A lone tryptophan sits on a loop of the S4 domain protein from Enterocloster, in a site that also holds a tyrosine, several aliphatic side chains and a scattering of acidic ones. This protein was the target, and the binder was a nanobody. Every structure and outcome described here was computed, by modelling the complex and evaluating its interface, and none was measured.

Target sequence: MMKEFLLDWEKDTVEGAIEGLVGMGLVRDAKEFLNLLGRGEVSVEGELLAADDLGGVLYTGDVMKIGQGNFVRFIK

Starting nanobody: QVQLQESGGGLVQPGGSLRLSCTASESTGSMDAIGWYRQISGKERELVARIIIKNGRTDYSDSVKGRFTITRDNTKNTVYLQMNSLKRGDTAVYYCNAIIRGEKIHYRIWGQGTQVTVSS

Structure prediction before any mutation:
Amino acid sequence: MMKEFLLDWEKDTVEGAIEGLVGMGLVRDAKEFLNLLGRGEVSVEGELLAADDLGGVLYTGDVMKIGQGNFVRFIK
Amino acid sequence: QVQLQESGGGLVQPGGSLRLSCTASESTGSMDAIGWYRQISGKERELVARIIIKNGRTDYSDSVKGRFTITRDNTKNTVYLQMNSLKRGDTAVYYCNAIIRGEKIHYRIWGQGTQVTVSS
């Protein structure tokens, strides 16, 4: 079962989601998330993200893949 | 790059009305959403009202329902926020915000903000 992340309208960006992703155990900490991002191991809806995408907006239904096997679906 | 220009802020008495305008440098029809957020001093920005472009649905925060109305004029690339029955708690900087489709992910564009002050 894919975990679901409830987005906060004021923190609905990729960067704004990091704290919650850590809290859900989808990544160890923010440093690891940023490292995965820099290595091209984070994607949203199949599109690889880079550091300049930290300001990108997450929508209900978006699926983020983090590293090799962590997936999350965003909901609002 | 899309730019947003707000206008219409100012000082108003409790119970009064103001209309904010936000003009986009490009067509609003190509956006995912456009609307208004506000920042009350000492708090994070919060949604006030928005239009979902695809289906025209409007969303309002509970604190403004029944008092504020968002409308869009497609021919002028402009959205309006009609604010009636203003309260001191509505004092804030009001920001226009648009969500634009990028190549990979969507992005928020913010205006410069316009101050609304409700004071007797």

Residues are numbered sequentially along each chain, without an antibody numbering scheme. In the starting design, which served as the first lead, CDR3 lay along the target from D53 to Y59, with binder H106 hydrogen-bonded to target V57, backbone to backbone. The target's tryptophan, W9, rested against R50 of CDR2.

The first mutant carried N55D, at a CDR2 position with no lasting contact with the target. It ranked worse than the start, and its pose was uncertain, so the contacts offered no explanation.

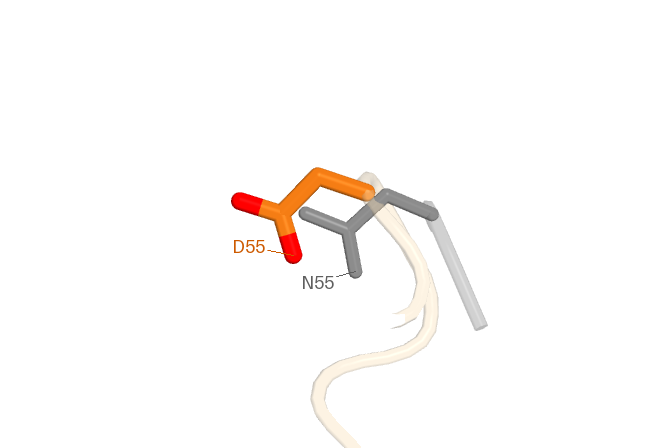
N55D, with the old side chain in gray and the new in orange; target residues, blue in the close-ups, are too distant to appear here. The close-ups each come from a single predicted structure, whose polar contacts are dashed; only those that persist from model to model count as bonds in the text.

R57D changed another CDR2 residue that made no consistent contact. Predicted affinity decreased, and the nanobody could not be placed reliably. Trading a positive charge for a negative one may have been unfavorable near so acidic a target.

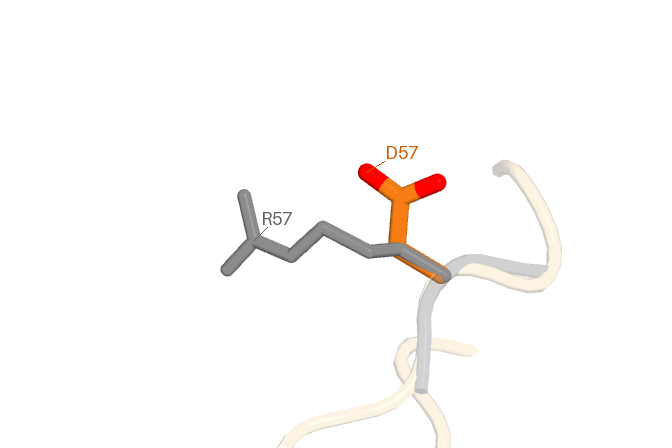
R57D laid onto the earlier design's pose, with no target residue near enough to draw.

The next mutant combined D32R in CDR1 with N55D. Binder D32 had leaned against target Y59 and hydrogen-bonded to it, while N55 had no regular partner. The pair came out ahead in the prediction and became the current lead. R32 stayed against Y59, now with a backbone hydrogen bond, and D55 remained unengaged. Among other shifts, binder I99 reached target V57, and binder Y107 lost a hydrogen bond to target D53. Since N55D alone had ranked worse, D32R was the likelier source of the gain, though it was never tried alone.

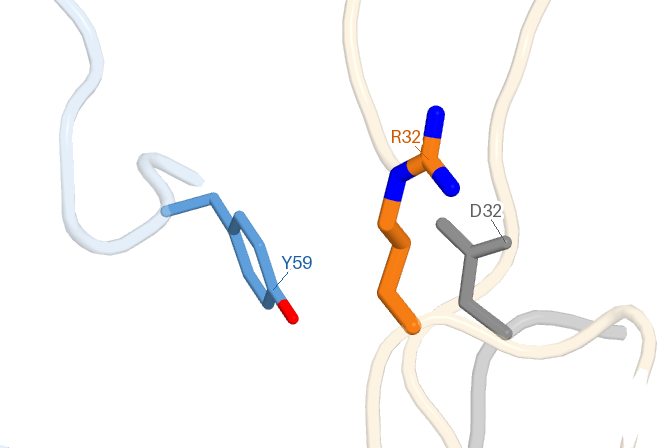
D32R beside target Y59.

K104R altered a CDR3 lysine that lay against target E47, L49 and D53, hydrogen-bonded to the backbone of L48 and formed a salt bridge with D53. The result was a large predicted loss. Arginine made salt bridges with target D52 and D53 but gave up the packing and the backbone bond. The charge was unchanged, so the fit of lysine's slender chain and compact tip probably mattered more than an added ion pair.

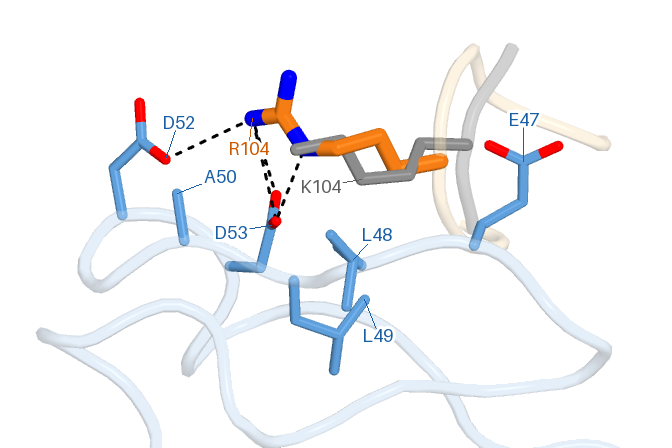
K104R among target E47, L48, L49, A50, D52 and D53.

R32N replaced the CDR1 arginine that met target Y59 through packing and a backbone hydrogen bond. This mutant ranked far better and took over as the current lead. Asparagine preserved both interactions, and binder I99 now touched Y59 as well. A small, neutral side chain may have left room for CDR3 to settle against the tyrosine.

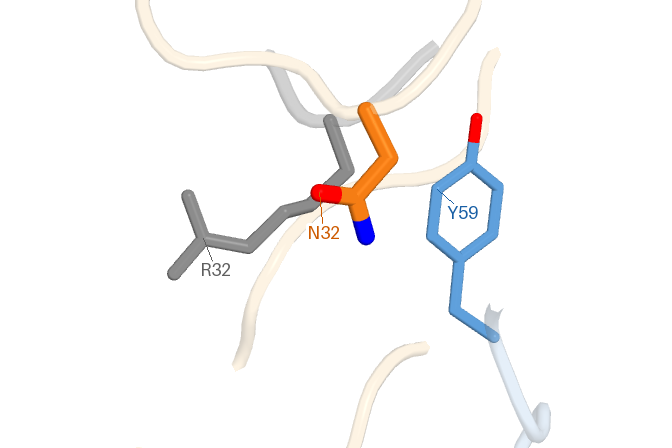
R32N next to target Y59.

In CDR3, I105L changed a residue that rested on target L49 and G56. Predicted affinity increased, and the mutation was carried forward. Leucine kept those neighbors and also reached target V14, V44 and D53. The two amino acids are isomers, but leucine branches farther from the backbone, which plausibly let it sit deeper in this largely hydrophobic hollow.

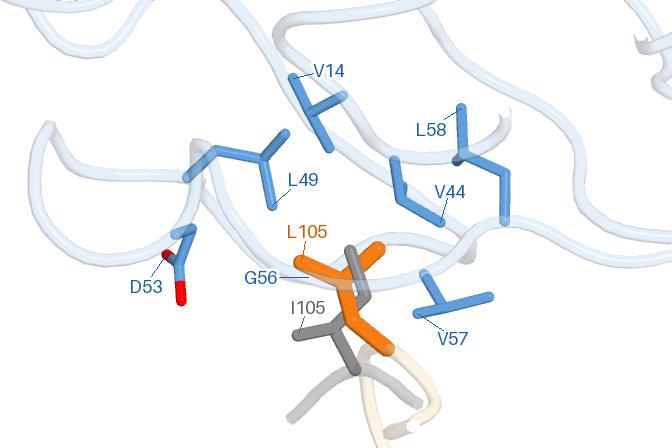
I105L with target V14, V44, L49, D53, G56, V57 and L58.

L105M then put methionine in place of the leucine lodged among target V14, V44, L49, D53 and G56. The mutant was a far poorer predicted binder than the current lead, with no dependable pose. Hydrophobicity alone seemed insufficient: a longer, flexible chain may have matched the hollow less well than either branched residue.

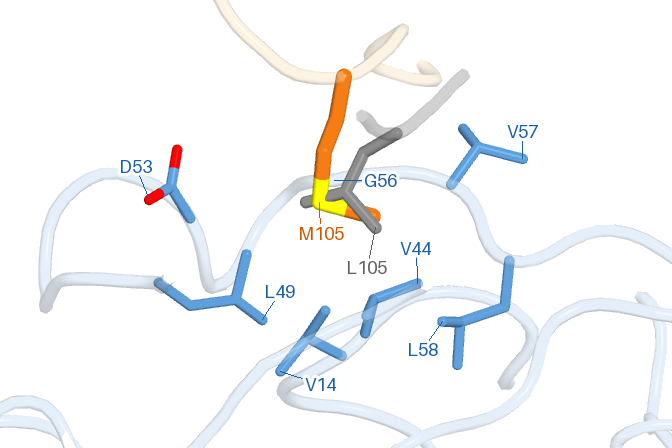
L105M with target V14, V44, L49, D53, G56, V57 and L58.

N32H exchanged the CDR1 asparagine that lay on target Y59 and shared a backbone hydrogen bond with it. It came out far behind in the prediction, and the complex could not be modelled with confidence. Size alone was an unlikely cause, because arginine had been accommodated here. A rigid ring close to the backbone may have been harder to fit.

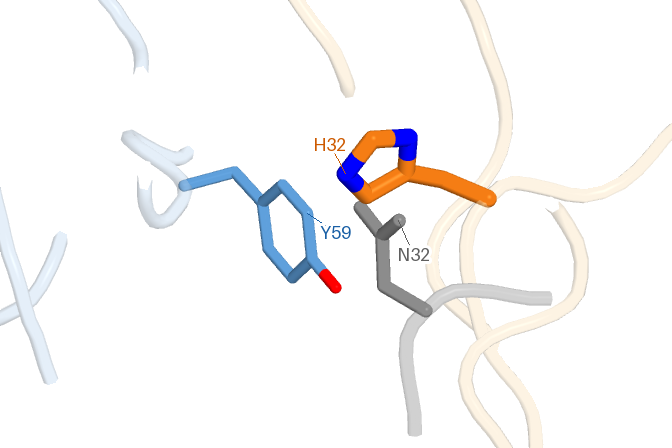
N32H alongside target Y59.

Y107D affected a CDR3 tyrosine that by now only grazed target V57. Predicted affinity fell sharply. Aspartate grazed V57 too, but binder Y37 lost its hydrogen bond and packing with target E10, and binder K104 slipped off target L49. The local contact explained little, although repulsion from acidic target residues such as D53 was a possible cause.

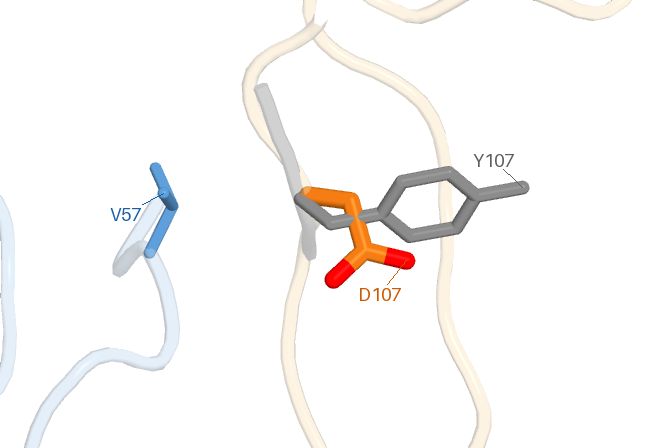
Y107D near target V57.

Another mutant paired Y107D, at that same glancing contact, with I52M, at a CDR2 residue that touched target W9. It ranked far worse than the current lead. M52 spanned W9 and Y59, binder A33 shifted from W9 to Y59, and binder Y37 again parted from target E10. Y107D had caused a large predicted loss by itself, so the result showed only that I52M did not rescue it.

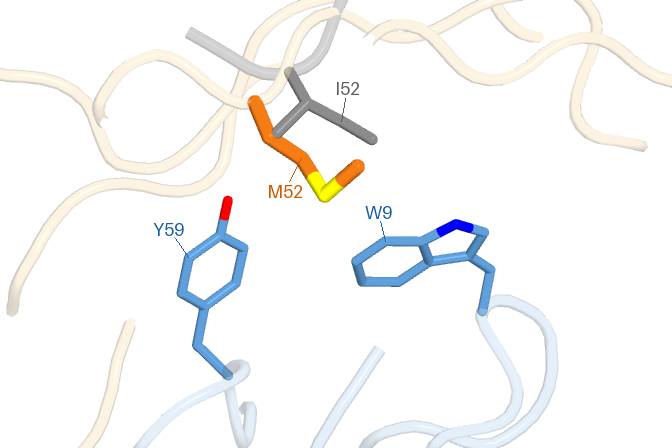
I52M with target W9 and Y59.

R108F replaced a CDR3 arginine that formed a salt bridge with target D12 while lying near the similarly charged K76. A large predicted loss followed, and no reliable pose emerged. The pairing with D12 was probably worth more than any relief from repulsion by K76, and an aromatic ring could not supply it.

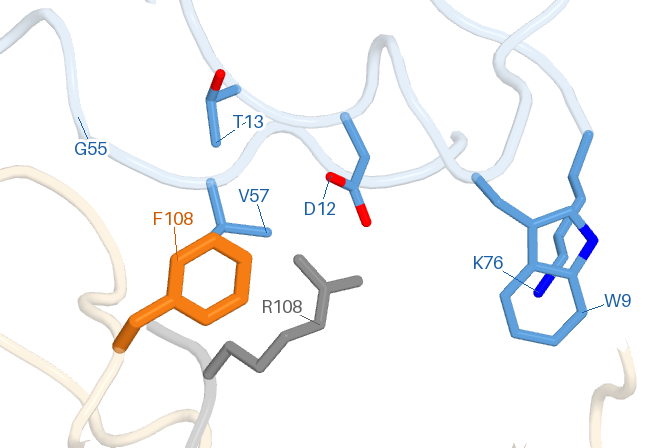
R108F amid target W9, D12, T13, G55, V57 and K76.

R50S and Y107S were made together, shrinking the CDR2 arginine that lay against target W9 and the tyrosine that brushed target V57. The ranking was essentially unchanged, and the current lead stayed. S50 still touched W9, as did binder L47 now, while S107 remained marginal. Binder Y37 left target E10 for the backbone of W9. Losing E10 was therefore tolerable here, a reason not to blame that change alone for the Y107D results.

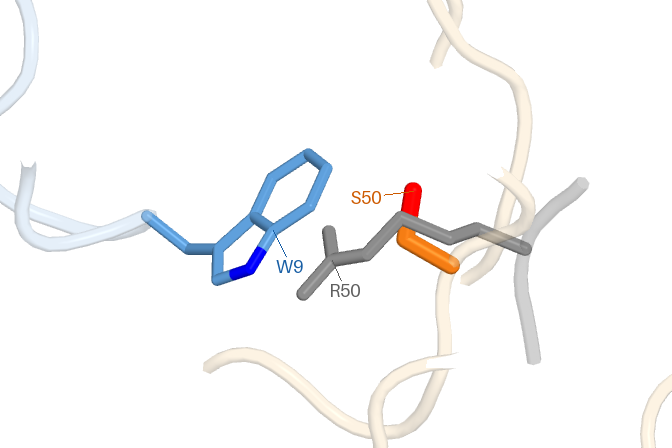
R50S beside target W9.

M31F introduced a ring at a CDR1 position with no stable target partner. The mutant came out level with the current lead and was not kept. Phenylalanine found no partner either, which presumably explained the indifference.

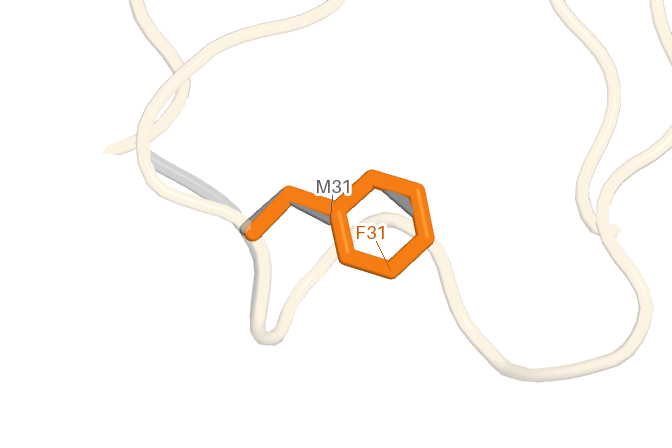
M31F, with no target residue within drawing distance.

R57D was tried again, this time in the current lead, where binder R57 had hydrogen-bonded to the backbone of target K76 since the arrival of I105L. Predicted affinity decreased greatly. Aspartate did form a salt bridge with K76, while binder Y37 moved from target E10 to the backbone of W9. As with the earlier R57D mutant, the target's overall negative charge may have opposed the change, here outweighing a favorable local pair.

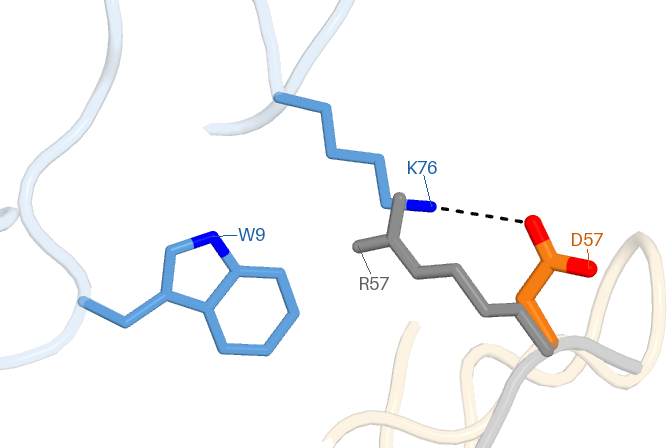
R57D with target W9 and K76.

Y107S was also made alone, removing the ring that skimmed target V57. It was neither a predicted gain nor a loss, and the current lead was retained. Serine skimmed V57 in turn, and binder L105 added a contact with target L58. The ring thus appeared dispensable, strengthening the inference that aspartate's charge had been the trouble at this position.

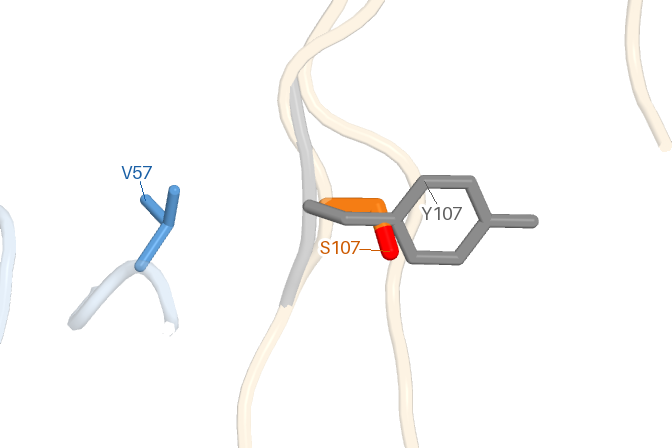
Y107S near target V57.

R57H substituted histidine for the CDR2 arginine bonded to the backbone of target K76. It ranked about the same and was not adopted. H57 had no persistent contact, while binder R108 gained a hydrogen bond to the backbone of target W9. Avoiding a negative charge at binder position 57 seemed to matter more than keeping the bond to K76.

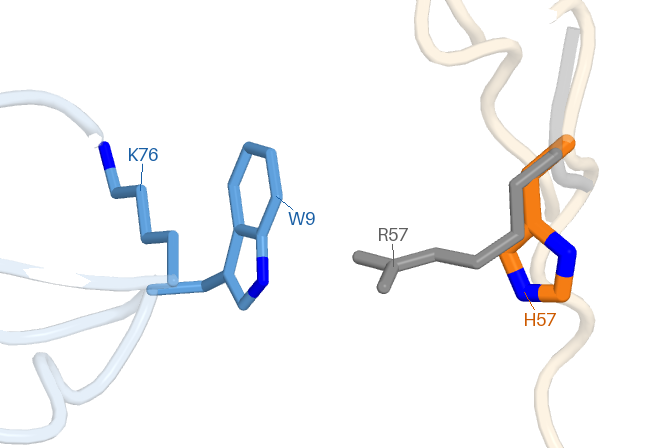
R57H with target W9 and K76.

The best design overall carried D32N, N55D and I105L relative to the start. It was a far better predicted binder than the starting nanobody, and its interface was modelled with confidence.

Final nanobody: QVQLQESGGGLVQPGGSLRLSCTASESTGSMNAIGWYRQISGKERELVARIIIKDGRTDYSDSVKGRFTITRDNTKNTVYLQMNSLKRGDTAVYYCNAIIRGEKLHYRIWGQGTQVTVSS

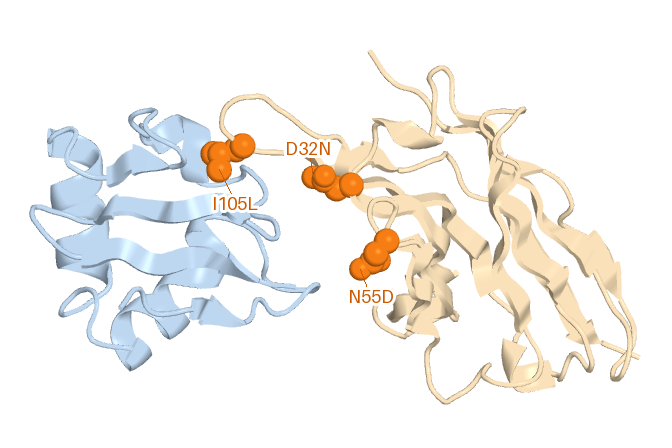
The final complex, with the target in pale blue, the binder in pale orange and the side chains that differ from the start as orange spheres.

Taken together, the predictions favored a closely fitted CDR3: lysine at 104 against target E47, L48, L49 and D53, leucine at 105 in the hollow lined by target V14, V44 and L49, and arginine at 108 opposite target D12. In CDR1 they favored a small, neutral asparagine at 32 beside target Y59. Binder H106 paired with the backbone of target V57, and binder A33, R50, I52 and I99 surrounded target W9, although none of these was mutated on its own. D55 was carried along without evidence that it helped.

The predictions tolerated phenylalanine at binder position 31, histidine at 57 and serine at 107, the last with or without serine at 50. They argued against aspartate at 57 or 107, histidine at 32 and phenylalanine at 108. Even the conservative-looking K104R and L105M brought large predicted losses, suggesting that this acidic target called for side chains matched in shape as well as in charge.